The site considered here poses a mixed chemical problem: an exposed strand edge, whose backbone needs hydrogen-bond partners, lies beside a helix bearing both aliphatic and charged side chains. It belongs to a DUF1327 domain-containing protein from Escherichia, and the binder is a 116-residue nanobody. All structures, and all judgements of whether binding rises, falls or holds, come from computation rather than measurement.

Target sequence: MKKYDMTVKSLNLENENVGAVLVVCSSQTPSIPLFTIRIDIERQEDVNLSFYELLALKKAATLIQQIADDLAVTA

Starting nanobody: QVQLQESGGGLVQAGGSLRLSCVASGRPISELILVWFRQAPGKERKFVAAINNSGSVDAESVKGRFTISRDNAKNTVHLQMNSLKPEDTAVYYCHSREYGKNEQYWGKGTQVTVSS

This is the structural model for those sequences.
């Protein structure tokens, strides 16, 4: 059973960048965010919105893993 | 070797703003994860925000009030703190770790005091 959910809340398409906002929530209290994540992606031609959504999720997962590793060492 | 130096702390009235800076040397910040922690007197150290080359994360307790950012040209990470509350009173630490290694780097901390 999954304890946490990460979802893309918005994609803001600008001329050179796409700004993604993601939230992480507990599966037990999904309406209460635990973290907000902001990811910047270089704008690309001839790709759809799901490309940006998937890439944002991948980059956010990497960032969260780096933070988790760091917290485990400092705890 | 990475060396971290914080600045920008001080005394401010509730509702005010401060901008903390963490200058890194030894490696480009584009290759590091940088984390702000804070520790109030008698409390455990708590995560505030983090940034890497792709993006940033902030804790819910500071949602919408603090913004982490980076300036690669100056090798500096900033924490813009707005709408400060007395509960934000703490020593703020800049922390970094090299990816794939156990080596940790800490600044000395900078005191932030918010009066009502």
């Amino acid at each position: 059973m999954k304890k946490y959910d990460m979802t893309v809340k918005s994609l803001n398409l600008e001329n050179e960048n796409v700004g993604a906002v993601l939230v992480v929530c507990s599966s037990q209290t999904p309406s209460i965010p635990l973290f907000t994540i902001r990811i910047d992606i270089e704008r690309q031609e001839d790709v759809n919105l799901s490309f940006y959504e998937l890439l944002a999720l991948k980059k956010a997962a990497t960032l969260i893993q780096q933070i988790a590793d760091d917290l485990a060492v400092t705890a | 070797q990475v060396q971290l130096q914080e600045s920008g702390g001080g005394l401010v009235q509730a509702g005010g703003s401060l901008r903390l800076s963490c200058v890194a040397s030894g490696r480009p910040i584009s290759e590091l994860i940088l984390v702000w922690f804070r520790q109030a007197p008698g409390k455990e150290r708590k995560f505030v925000a983090a940034i890497n080359n792709s993006g940033s994360v902030d804790a819910e307790s500071v949602k919408g009030r603090f913004t982490i950012s980076r300036d690669n040209a100056k090798n500096t990470v900033h924490l813009q703190m707005n709408s400060l509350k007395p509960e934000d009173t703490a020593v703020y630490y800049c922390h970094s770790r090299e990816y794939g290694k156990n080596e940790q780097y800490w600044g000395k901390g900078t005191q932030v005091t918010v009066s009502s």

Numbering is sequential along each chain, not by an antibody scheme, and residues belong to the binder unless labelled as the target's. In the starting model, CDR2 and the adjoining framework pair with the target strand at L34, T36, R38 and D40, while CDR1 and CDR3 meet the helix. Each design is compared with the parent sequence, the best one so far.

## Design 1: A50S and G55S

A50 packs against target I67, and G55 lies at the edge of contact with target R38, I39 and L63. With both changed to serine, predicted binding is greatly weakened. No reliable complex emerges, possibly because hydroxyls are poorly accommodated against this largely nonpolar surface.

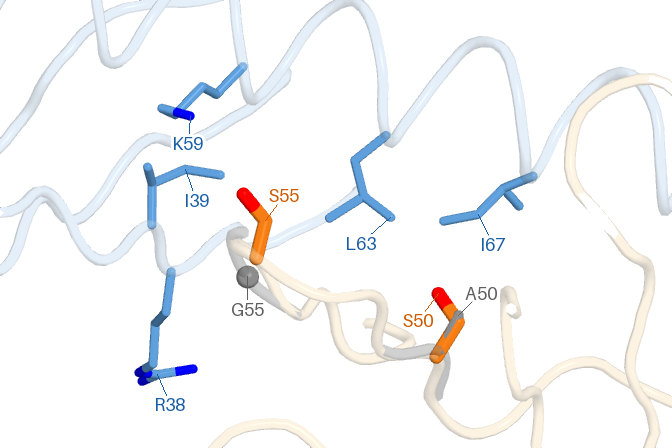
A50S and G55S laid onto the earlier pose near target R38, I39, L63 and I67, with old side chains gray, new ones orange and target residues blue. These views use one predicted model apiece and draw its polar contacts as dashes; the discussion ignores those that don't recur across predictions.

## Design 2: N52L and Y99N

N52 touches target L63 and hydrogen-bonds to target Q66, against which Y99 also rests. The binder is modified through N52L and Y99N, and its predicted affinity falls. The pose is uncertain, but leucine cannot keep the hydrogen bond, and disturbing both partners of target Q66 may be costly.

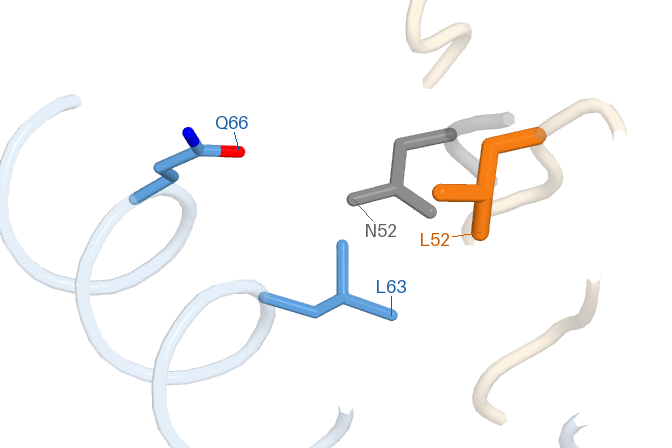
N52L with target L63 and Q66.

## Design 3: G55S and S56Y

G55 makes little contact, whereas S56 forms a backbone hydrogen bond with target R38. Against the parent sequence, the G55S/S56Y variant is predicted to bind far worse. It has no dependable pose. G55S is shared with design 1, which casts suspicion on that serine without isolating it.

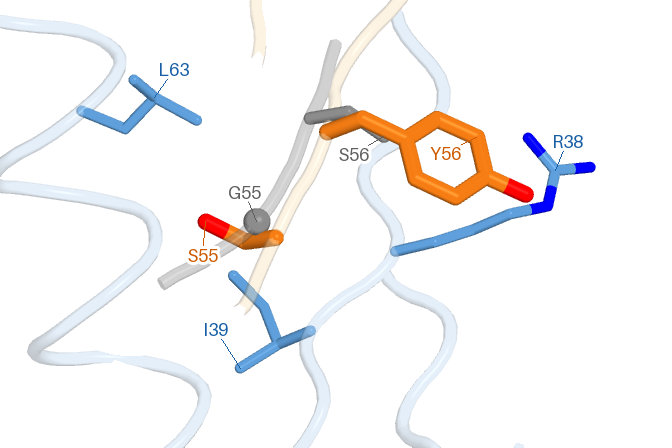
G55S and S56Y with target R38, I39 and L63.

## Design 4: V35I and S56T

V35 in CDR1 only grazes target D70, and S56 pairs with the backbone of target R38. Predicted affinity for the V35I/S56T variant goes up sharply, and it becomes the parent sequence. I35 packs against target I67 and D70, although H95 stops packing on the latter, and T56 retains the backbone bond. The longer isoleucine probably fills a gap over the helix, and threonine may favor the strand conformation.

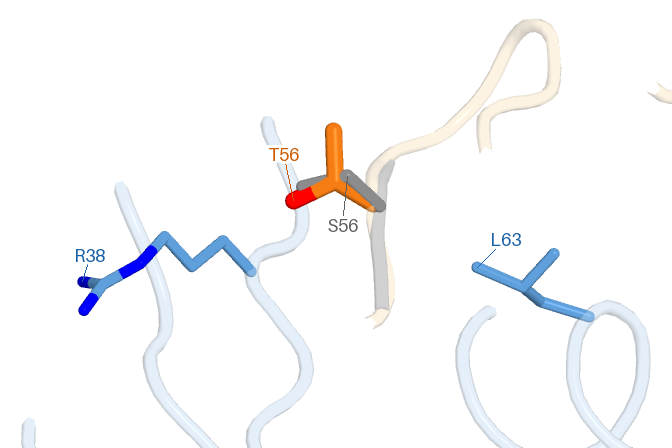
S56T with target R38 and L63.

## Design 5: T56V and R97D

T56 bonds to the backbone of target R38, and R97 in CDR3 forms a salt bridge with target D70. Applied together, T56V and R97D are predicted to yield a much looser binder. No pose can be trusted. Valine preserves the shape of threonine, so the likelier cause is an aspartate placed opposite a like charge.

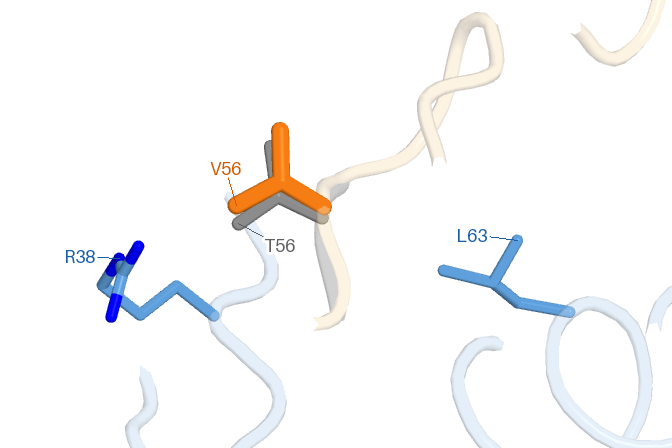
T56V with target R38 and L63.

## Design 6: I35S and S54T

I35 covers target I67 and D70, while S54 bonds to the backbone of target D40 and touches target K59. For I35S with S54T, the computed outcome is greatly weakened binding. The nanobody adopts a different pose, with T54 bonding to the backbone of target L11 and L13 and S35 scarcely in contact. Loss of the nonpolar anchor at 35 may destabilize the original arrangement.

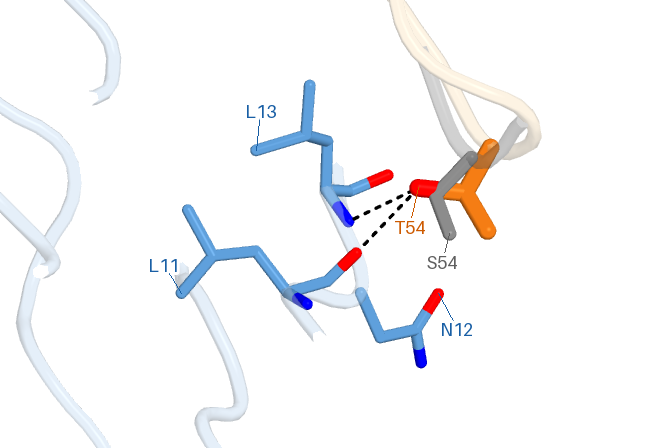
S54T with target L11, N12 and L13, the old binder laid onto the new pose.

## Design 7: I33Q and A59I

I33 rests on target Q66, and A59 just reaches target L34 and F35. With I33Q and A59I introduced, predicted affinity falls steeply. Q33 gains a hydrogen bond to target D70, I59 remains marginal, and N52 loses contact with target L63. The new polar bond apparently does not compensate for the aliphatic side chain, though I59 may also contribute.

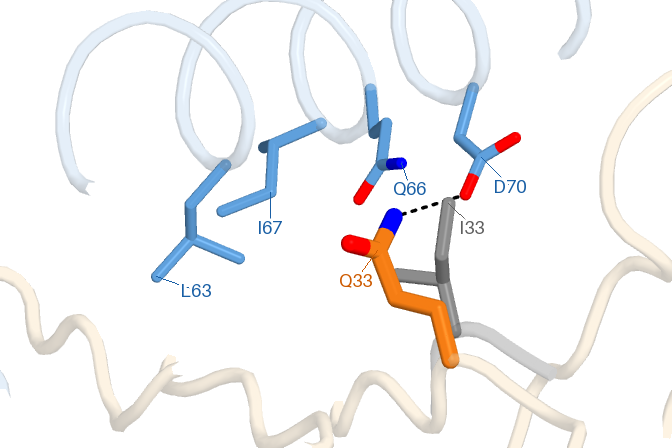
I33Q with target L63, Q66, I67 and D70.

## Design 8: I35N and A59W

I35 packs on target I67 and D70, and A59 sits loosely beside target L34 and F35. The I35N/A59W variant is computed to bind far worse than the parent sequence. No credible complex is obtained. A polar residue at 35 again accompanies a loss, but tryptophan may also be too large for position 59.

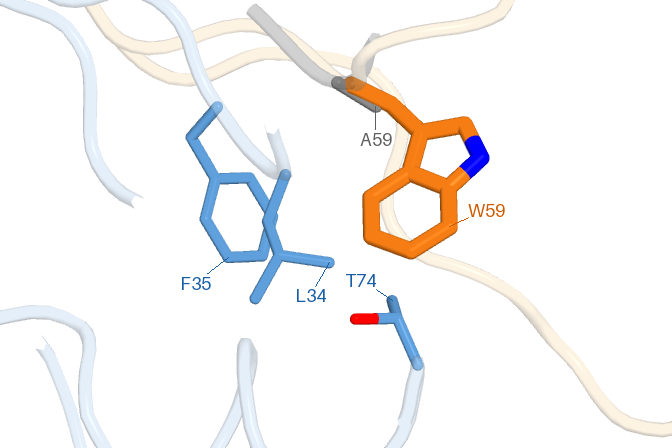
A59W laid onto the earlier pose, with target L34, F35 and T74.

## Design 9: V57Y and D58E

V57 sits between strand and helix, touching target F35, I37, L63 and I67, and D58 bonds to the backbone of target T36. Predicted affinity for the V57Y/D58E variant goes down sharply. The pose is unresolved. A rigid aromatic ring plausibly crowds this groove and disrupts the neighboring strand pairing.

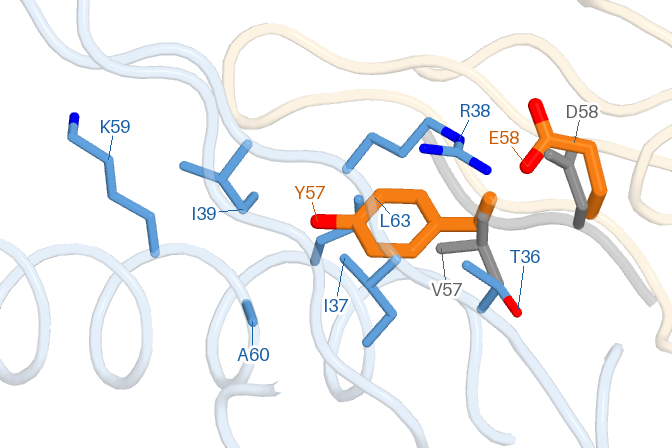
V57Y and D58E laid onto the earlier pose, with target T36, I37, R38 and L63.

## Design 10: N52L and S54N

N52 contacts target L63 and Q66, and S54 contacts target D40 and K59. N52L and S54N together yield a much looser binder in the prediction. L52 keeps target L63 but lacks the bond to Q66, from which I33 and Y99 also withdraw. N54 adds a bond to the backbone of target D40 but leaves K59. Reduced contact with the helix may outweigh the gain on the strand.

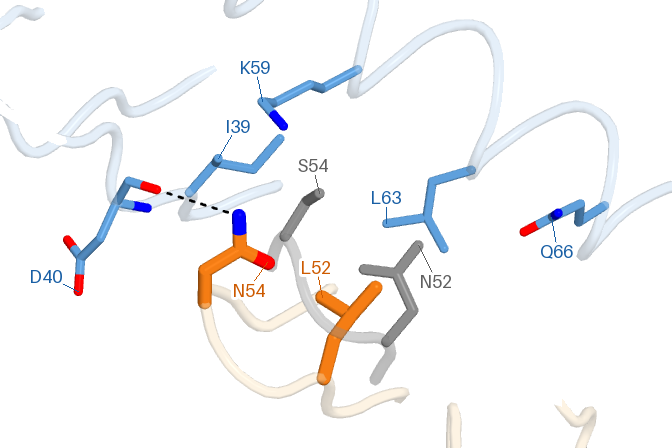
N52L and S54N with target D40, K59, L63 and Q66.

## Design 11: I35R and N52E

Both residues face the target helix, I35 at I67 and D70, and N52 at L63 and Q66. With I35R and N52E, modelled binding is greatly weakened. No convincing pose results. Burying charges near target L63 and I67 is probably expensive, even with target D70 nearby as a possible partner for arginine.

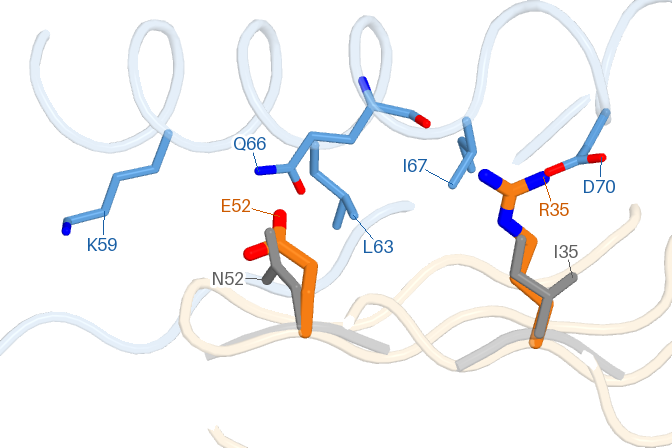
I35R and N52E laid onto the earlier pose, with target L63, Q66, I67 and D70.

## Design 12: S54Y and V57M

S54 meets target D40 and K59, and V57 occupies the nonpolar groove. The binder is modified through S54Y and V57M, and its predicted affinity rises, making this the parent sequence. Y54 keeps its predecessor's contacts, adds packing on target I39 and hydrogen-bonds to the backbone of target K59. M57 retains target F35, I37 and I67 and trades L63 for I64 and L71. Its flexible chain may extend along the groove where a ring could not.

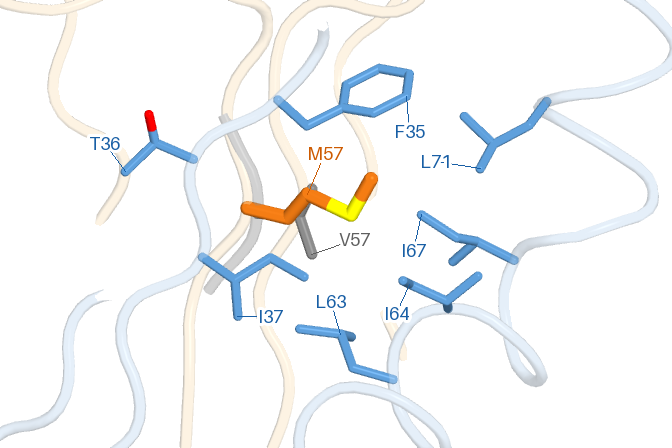
V57M with target F35, I37, L63, I64, I67 and L71.

## Design 13: G55A and Y99P

G55 lies near target R38, I39 and L63, and Y99 rests on target Q66. The G55A/Y99P variant is predicted to bind better than the parent sequence and replaces it. A55 packs on target I39, I33 gains target I67, and M57 gains target L63. P99 makes little contact, and N52 releases target L63 and Q66, so its hydrogen bond appears dispensable here. A methyl group may suit position 55 better than the hydroxymethyl of serine, although proline could also help by stiffening CDR3.

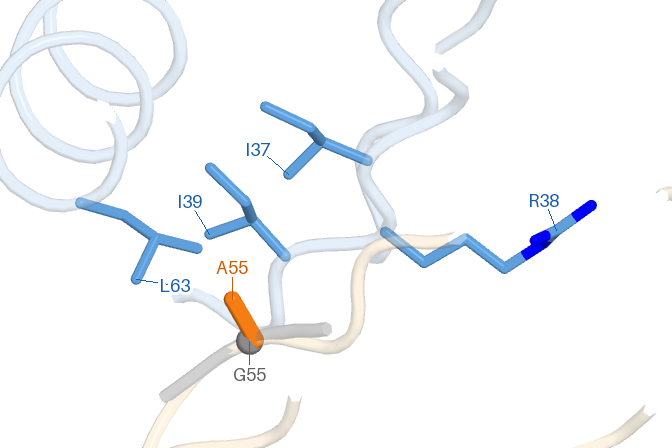
G55A with target I37, R38, I39 and L63.

## Design 14: M57I and D58E

M57 touches target F35, I37, L63 and L71, while D58 bonds to the backbone of target T36 and forms a salt bridge with target R38. Predicted affinity for the M57I/D58E variant goes down. I57 no longer reaches target L71, E58 keeps only the backbone bond, and I35 loses target D70. Shallower filling of the groove, the missing salt bridge or both may be responsible.

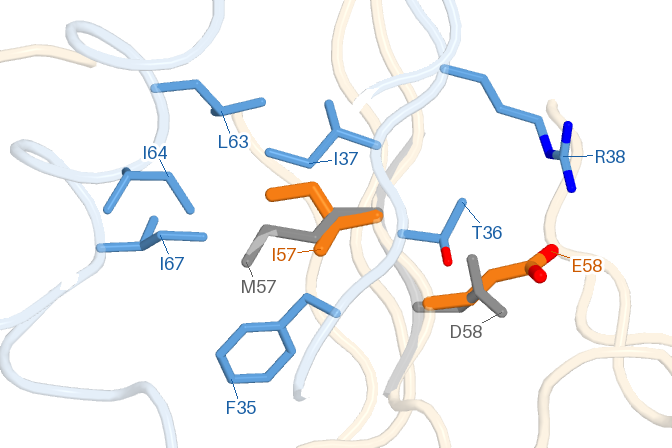
M57I and D58E with target F35, T36, I37, R38 and L63.

## Design 15: A55V and A59L

A55 packs on target I39, and A59 skims target L34 and F35. A55V with A59L is expected to yield a much looser binder. V55 adds target L63 and L59 packs on target F35, but I33 and I35 both lose target I67, and I33 also loses Q66. Added bulk along the strand may lever CDR1 away from the helix.

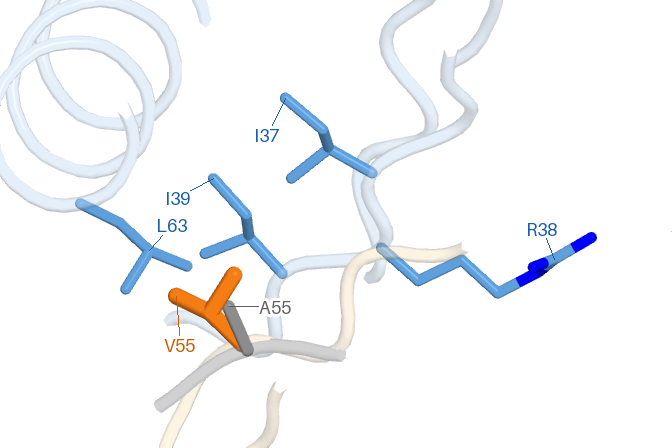
A55V with target I37, R38, I39 and L63.

## Design 16: Y54R and R97H

Y54 engages target D40 and K59, and R97 pairs with target D70. For Y54R with R97H, the prediction is greatly weakened binding. R54 keeps only the backbone bond to target D40. H97 bonds to the backbone of target Q66, and both the salt bridge and the H95 hydrogen bond to target D70 disappear. Weaker anchoring at both ends of the helical contact is the likely cause.

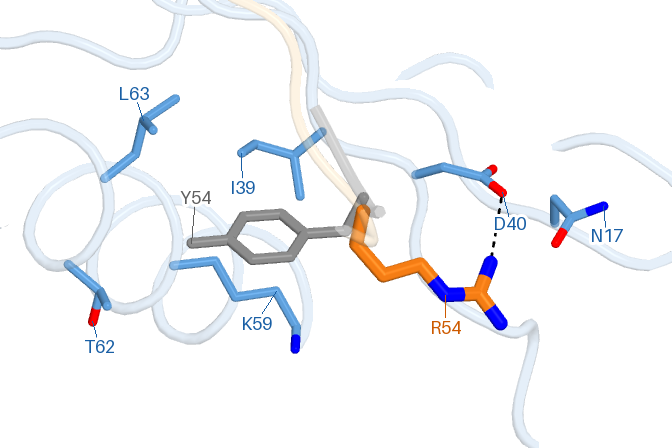
Y54R with target I39, D40, K59 and L63.

## Design 17: Y54S and R97W

Y54 bridges target D40 and K59, and R97 offsets the charge of target D70. With Y54S and R97W introduced, predicted affinity falls steeply. S54 is nearly out of contact, W97 packs on target D69, D70 and V73 without a salt bridge, and I35 loses target I67 and D70. Because earlier parent sequences tolerate S54, loss of the arginine may matter more.

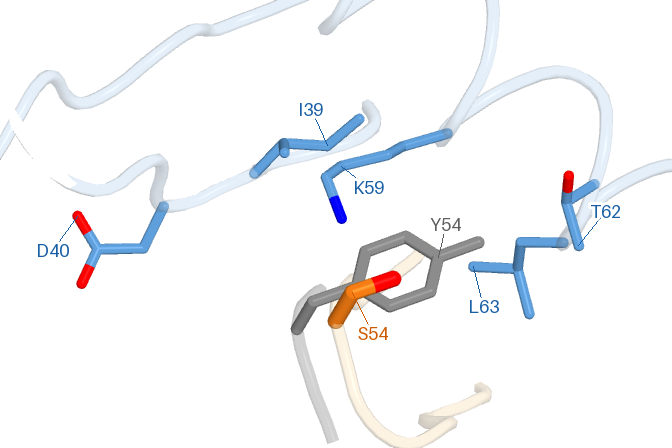
Y54S with target I39, D40, K59 and L63.

## Design 18: T56Q and D58Y

T56 and D58 pair with the backbone of target R38 and T36, respectively, and D58 also forms a salt bridge with target R38. The T56Q/D58Y variant is predicted to bind about as well as the parent sequence, which is retained. Both backbone bonds persist, while the salt bridge and the contact of A55 with target I39 are lost. These positions appear to act mainly through their backbone, which points toward M57I as the larger liability in design 14.

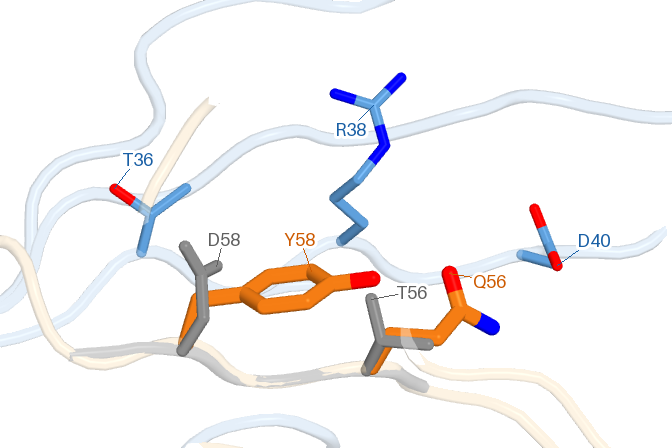
T56Q and D58Y with target T36, R38 and D40.

## Resulting sequence and interface preferences

Design 13 is the best overall, carrying V35I, S54Y, G55A, S56T, V57M and Y99P. Its interface is modelled with confidence, and its predicted binding is far better than that of the starting nanobody. Because mutations enter in pairs, their individual contributions remain inferences.

Final sequence: QVQLQESGGGLVQAGGSLRLSCVASGRPISELILIWFRQAPGKERKFVAAINNYATMDAESVKGRFTISRDNAKNTVHLQMNSLKPEDTAVYYCHSREPGKNEQYWGKGTQVTVSS

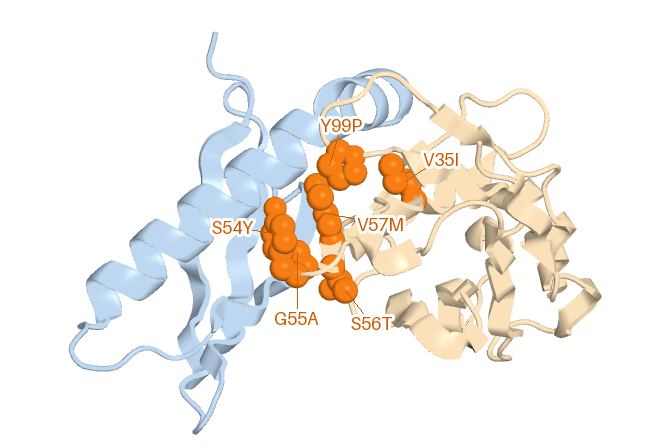
The final complex, with the target pale blue, the binder pale orange and side chains that differ from the start as orange spheres.

The predictions favor a binder that pairs its backbone at 54, 56, 58 and 60 with target D40, R38, T36 and L34. Side chains at 56 and 58 have some latitude. The groove between strand and helix is best served by flexible methionine at 57, small alanine at 55 against target I39, and tyrosine at 54 against target K59. On the helix, the predictions favor isoleucines at 33 and 35 over target I67, with H95 and a positively charged R97 at target D70.

The changes to avoid, each seen only alongside a second mutation, are polar or charged residues at 33 and 35, serine or valine at 55, tyrosine or isoleucine at 57, larger residues at 59, leucine or glutamate at 52, and replacement of R97.